The target is a bacterial ABM domain-containing protein.

Target sequence: MIIVLATVESTTEDINNLHQAIVDMQTATIETEPGNISYTFTTEIANPSTMHIVEKWQSMDALKEHFTTPHMAAFQKAMAGYPPKSMDVKLYEVAQELPFPEM

Starting binder sequence: SEEIKRILEKIIVILFEIIKQLFKIMHPLHQRIKKLERIIANGGKNGGGNEEENKEEIKELKKIMEKLIAPFDYVVALFVATIKLNLQ

All structures and changes in binding described here are computed predictions, not measurements.

## Variant 1

V80->F/I83->E alters two residues in the binder's second helix that rest against target T68. Predicted binding goes down. F80 still touches T68, but E83 finds no steady partner, and binder K84 and L87 lose their contacts. A carboxylate may be ill suited to a site held by nonpolar packing, although the bulk of F80 could also contribute.

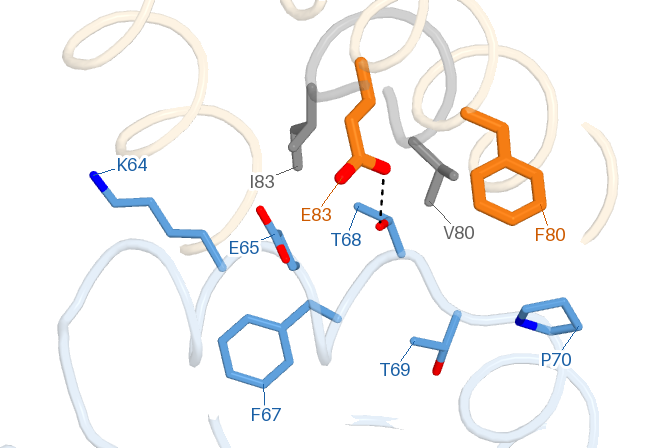
V80->F/I83->E near target F67 and T68, with old side chains gray, new ones orange and target residues blue. The close-ups each come from a single predicted structure, whose polar contacts are dashed; the description keeps to bonds found in a majority of the models.

## Variant 2

In F23->Y/Q31->R, both on the first helix, the original phenylalanine covers target M79, A80, P83, P84 and M87, while the glutamine grazes target T11 and D14. The binder is expected to bind much as before. Y23 retains all but A80, consistent with its similar ring, and R31 only brushes T11. Binder K34 loses its salt bridges to target E13 and D14 at no evident net cost.

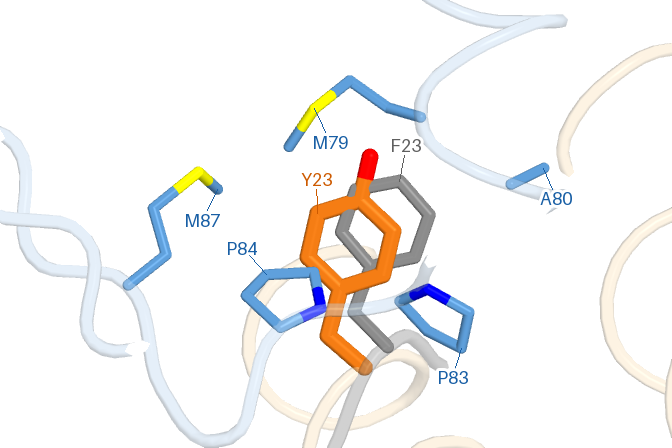
F23->Y beside target M79, P83, P84 and M87.

## Variant 3

K20->S/F23->M replaces a lysine lying against target M87 and the ring in the adjoining hydrophobic patch. The modelled variant roughly matches the incumbent, the best design so far. M23 reaches only target P83 and P84, but S20 hydrogen-bonds to the M87 backbone, and binder F16, I19 and K24 gain contacts. These gains may offset the reduced coverage.

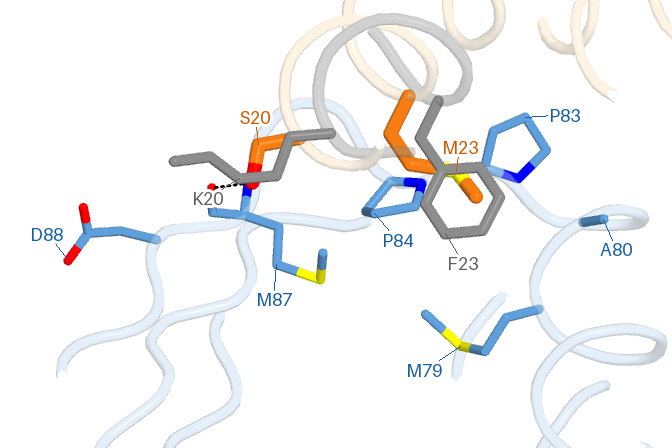
K20->S/F23->M beside target P83, P84 and M87.

## Variant 4

H27->E/H30->K removes two first-helix histidines. H27 hydrogen-bonds to the backbone of target P83 and K85, while H30 hydrogen-bonds to target D14 and lies against Y82 and P83. The predicted effect is strongly unfavorable, and the binder can no longer be placed with confidence. The histidines probably anchor it by combining flat packing surfaces with directional hydrogen bonds, though their separate contributions are unresolved.

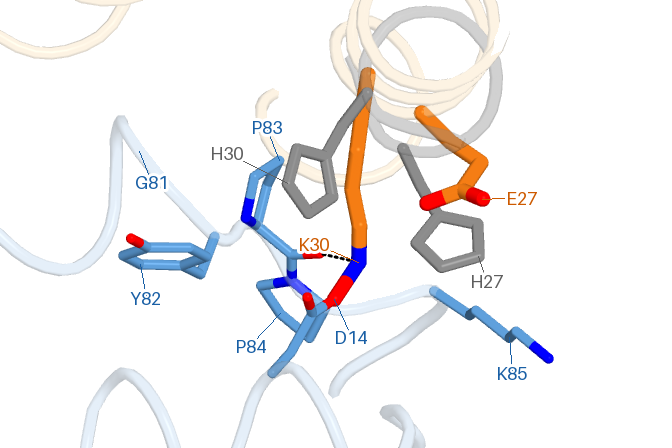
H27->E/H30->K near target D14, Y82, P83 and K85.

## Variant 5

F23->W/Q31->N enlarges the ring on the patch around target P83 and shortens the glutamine near target D14. Computed binding falls. W23 touches only target M79 and P84, N31 has no steady contact, and the salt bridges from binder K5 and E9 to target D61 and K64 disappear. Because the smaller M23 was tolerated, the indole may be displacing the helix, but N31 cannot be excluded.

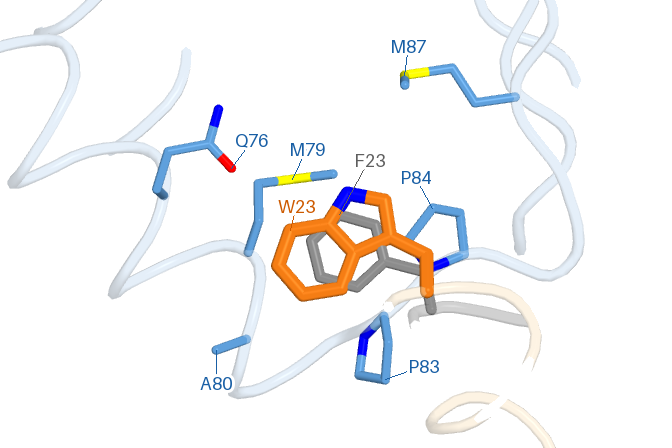
F23->W beside target M79, P83 and P84.

## Variant 6

E9->D/N86->L changes a first-helix glutamate that forms a salt bridge with target K64 and a second-helix asparagine with no steady partner. With these mutations, the binder is predicted to bind more avidly, and it becomes the incumbent. D9 preserves the bridge while L86 packs against K64, plausibly along the lysine's nonpolar stem. Binder Q31, F72 and F79 newly engage target D14, A80 and F67, respectively, although a few other contacts lapse.

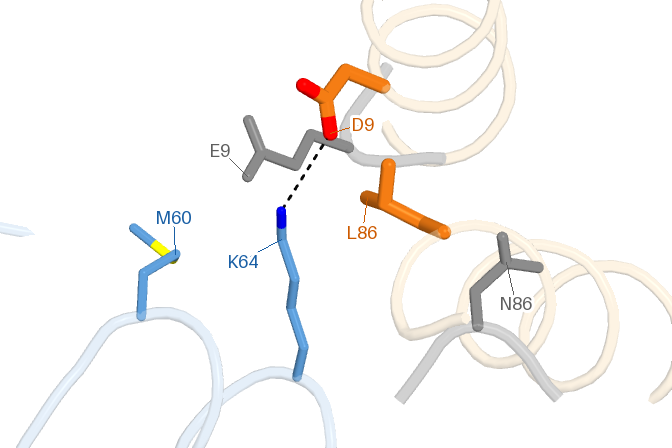
E9->D/N86->L near target M60 and K64.

## Variant 7

F23->L/V76->A trims the ring that now covers target M79, P83, P84 and M87, and a second-helix valine that skims target Q76. In the prediction, the variant is about level with the incumbent. L23 keeps the two prolines, and A76 remains marginal. A medium-sized hydrophobic side chain appears sufficient at position 23.

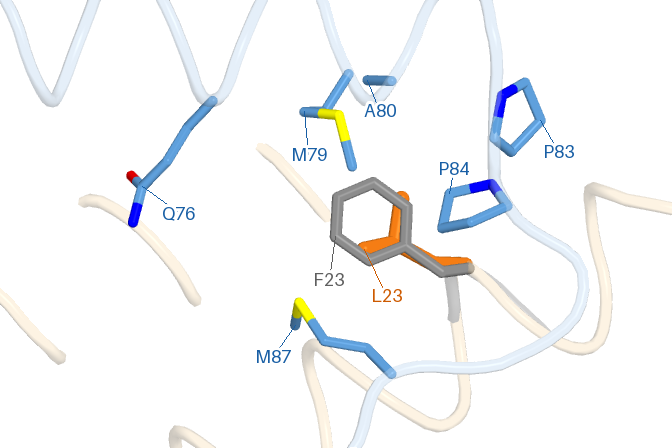
F23->L beside target M79, P83, P84 and M87.

## Variant 8

M26->L/K84->T replaces a first-helix methionine touching target A80 and P83 and a second-helix lysine resting on target T68. The computed effect on binding is unfavorable. L26 retains both partners, but T84 scarcely reaches T68, and binder Q31, R38 and F72 lose contacts. Either the shorter reach of threonine or the branching of leucine could be responsible.

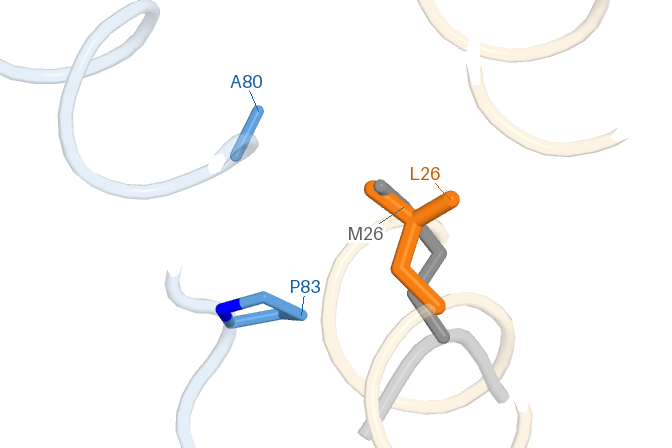
M26->L beside target A80 and P83.

## Variant 9

M26->L/I83->S pairs the same methionine mutation with replacement of the isoleucine seated against target K64, F67 and T68. Binding is predicted to drop. L26 now touches only target P83, and S83 only F67. Serine probably leaves the site underfilled, although M26->L, shared with the previous variant, is also suspect.

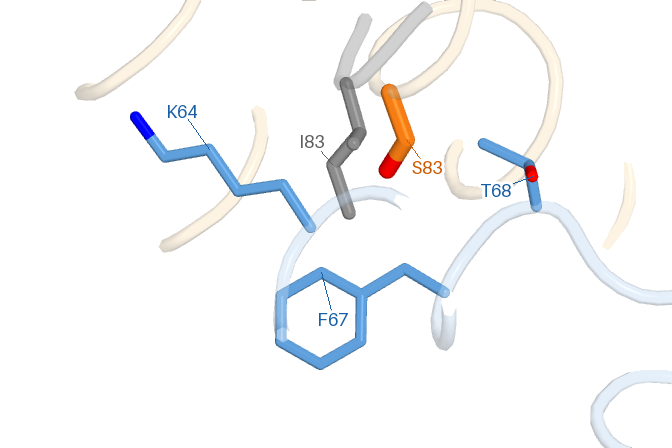
I83->S beside target K64, F67 and T68.

## Variant 10

D9->Q/F23->L removes the charge paired with target K64 and again trims the ring near target P83. The model suggests that this binder may well bind as before. Q9 makes only glancing contact with K64, and L23 again holds the two prolines. The salt bridge thus seems dispensable.

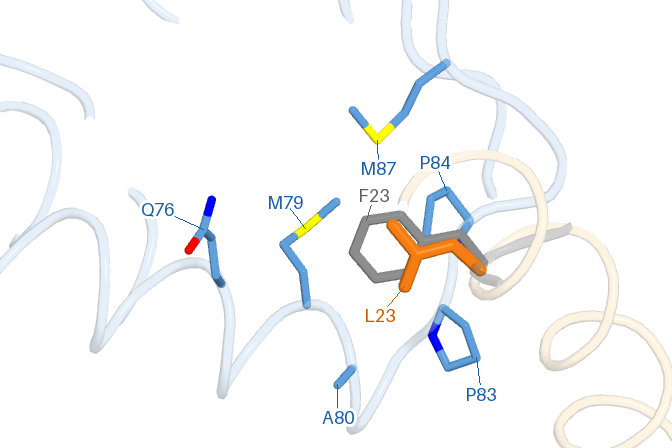
F23->L near target M79, P83, P84 and M87.

## Variant 11

V76->A/L86->N shortens the valine near target Q76 and restores asparagine in place of the leucine on target K64. The variant underperforms the incumbent in predicted binding. Neither new residue holds a steady contact, and the interactions gained by binder Q31, F72 and F79 in variant 6 vanish. Since V76->A was tolerated in variant 7, the loss of L86 is the likelier cause.

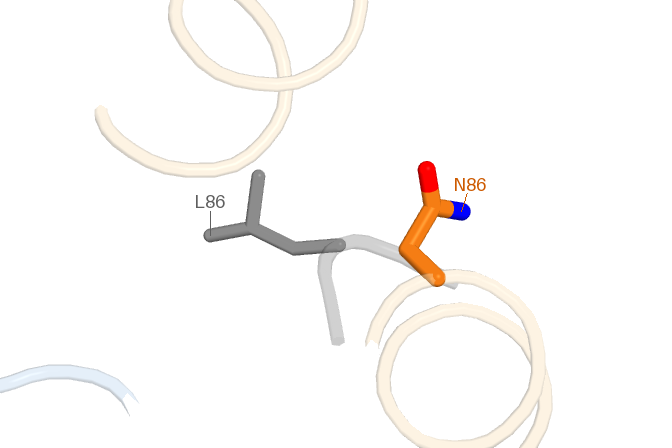
L86->N, with the old binder laid onto the new pose and no target residue close enough to draw.

## Variant 12

L29->I/P71->V changes one residue in each helix, neither in steady contact with the target. The predicted effect is favorable, and this variant becomes the incumbent. I29 and V71 also stay clear of the target, so contacts do not explain the gain. Replacing proline restores a backbone hydrogen-bond donor and may steady the second helix, but neither mutation is tested alone.

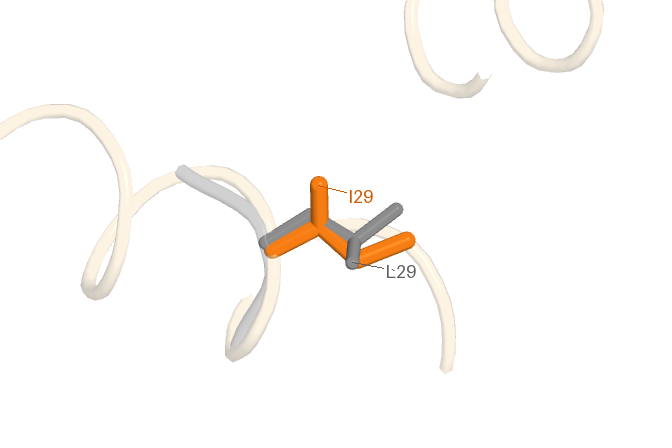
L29->I, with no target residue close enough to draw.

## Variant 13

F23->Y/F72->L alters the ring covering target M79, P83, P84 and M87 and a second-helix ring touching target A80. Modelled binding stays essentially unchanged. Y23 keeps its packing and adds a hydrogen bond to target Q76, while L72 still meets A80. The new bond may merely replace one to water.

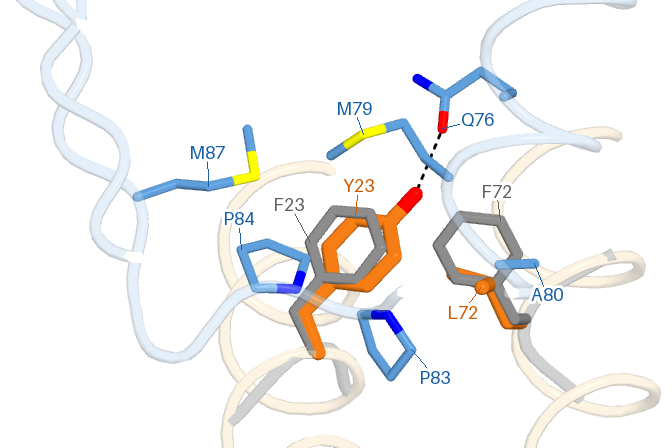
F23->Y/F72->L near target Q76, M79, A80 and P83.

## Variant 14

K24->L/I83->W replaces a first-helix lysine skirting target P84, K85 and S86 and the isoleucine against target K64, F67 and T68. This binder is expected to bind less avidly. L24 only grazes K85, W83 loses T68, and binder D9 and L87 lose their contacts with target K64 and D61, respectively. Together with the glutamate and serine results, this suggests that position 83 needs a hydrophobic residue of closely matched size.

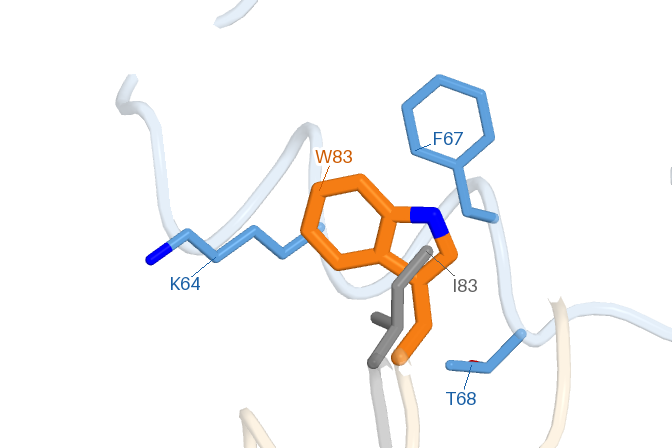
I83->W beside target K64, F67 and T68.

## Variant 15

K24->R/R38->L changes the same peripheral lysine and a first-helix arginine paired with target E13. The variant is computed to be on a par with the incumbent. R24 remains loosely associated with target P84 through M87, and L38 has no steady partner. The lost salt bridge probably contributes little, as is common for exposed ion pairs.

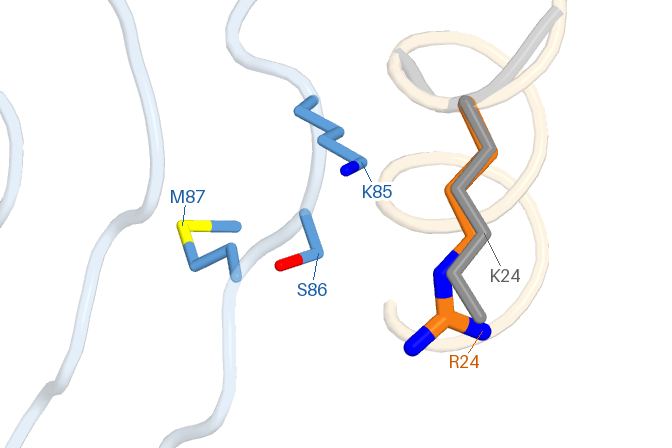
K24->R beside target K85, S86 and M87.

## Variant 16

D9->L/Q31->E replaces the aspartate paired with target K64 and the glutamine hydrogen-bonded to target D14. The predicted effect is approximately neutral. L9 only brushes K64, and E31 places a negative charge close to D14. Binder K34 forms a salt bridge with D14, which may compensate for the repulsion.

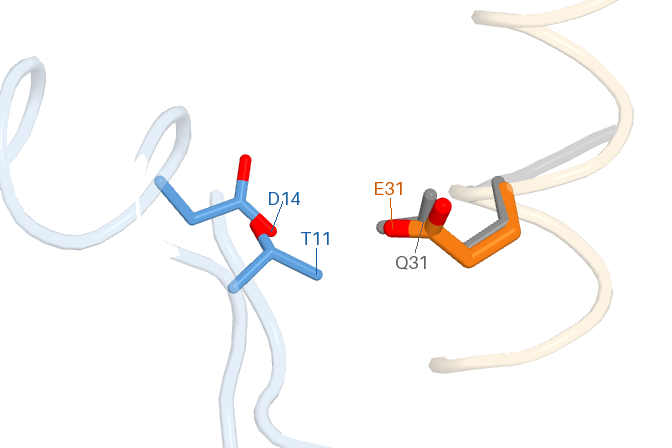
Q31->E near target T11 and D14.

## Variant 17

K20->W/L87->V alters the lysine on target M87 and a leucine, near the binder's C terminus, that contacts target D61, K64 and E65. Predicted binding declines. W20 touches target P84 and M87, while binder F23 loses M87, and V87 barely reaches K64. Valine is probably too short, and the indole may also crowd F23.

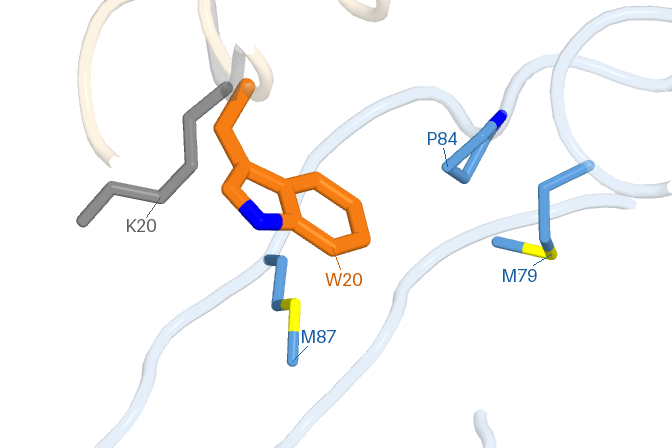
K20->W beside target M79, P84 and M87.

## Variant 18

F16->W/L87->H enlarges a first-helix ring lying on target M87 and V89 and replaces the same leucine against target D61, K64 and E65. The binder is predicted to hold the target less tightly. W16 adds target F67, but H87 loses E65, and the bridge from binder D9 to K64 breaks. Both replacements at position 87 shed contacts, suggesting that leucine fits better, although each accompanies a new tryptophan.

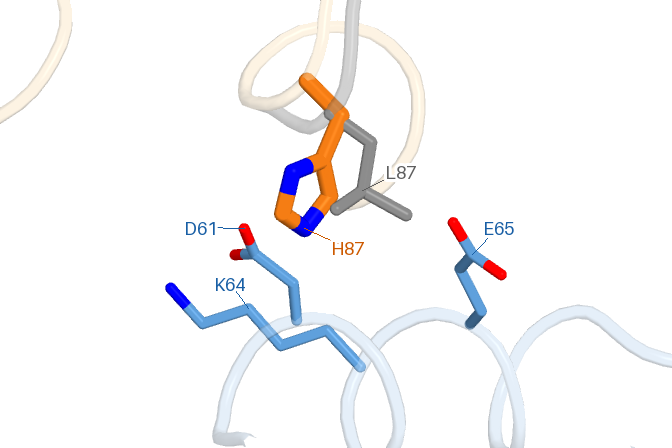
L87->H beside target D61, K64 and E65.

## Final design and target preferences

The best design is variant 12, which carries E9->D/L29->I/P71->V/N86->L. It is predicted to bind far better than the starting design, with a confidently modelled interface.

Final binder sequence: SEEIKRILDKIIVILFEIIKQLFKIMHPIHQRIKKLERIIANGGKNGGGNEEENKEEIKELKKIMEKLIAVFDYVVALFVATIKLLLQ

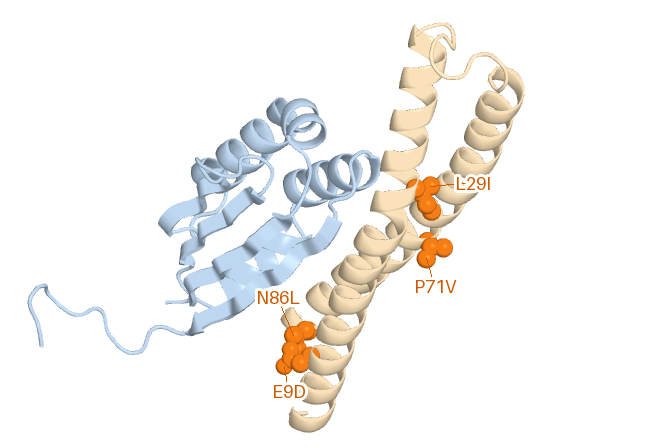
The final complex, with the target pale blue, the binder pale orange and side chains that differ from the start as orange spheres.

On the binder's first helix, the predictions favor keeping H27 and H30, which grip the target loop around P83 and nearby D14. Replacing both with charged residues is the most damaging change modelled. Binder F16 and M26 provide hydrophobic packing on either side of position 23, which accepts phenylalanine, tyrosine, leucine or methionine against target P83 and P84.

On the second helix, the predictions favor medium-sized aliphatic residues, namely I83, L86 and L87, against the target helix spanning D61 to T68. Even a charged target residue such as K64 appears to reward nonpolar packing. Away from the interface, I29 and V71 are favored as a pair, whereas the polar contacts of binder positions 9, 31 and 38 seem expendable.

The predictions argue against polar or oversized residues at binder position 83 and against asparagine at 86. They also disfavor valine or histidine at 87, leucine at 26, and tryptophan at 16, 20 or 23, with the caution that each was tried only alongside a second mutation.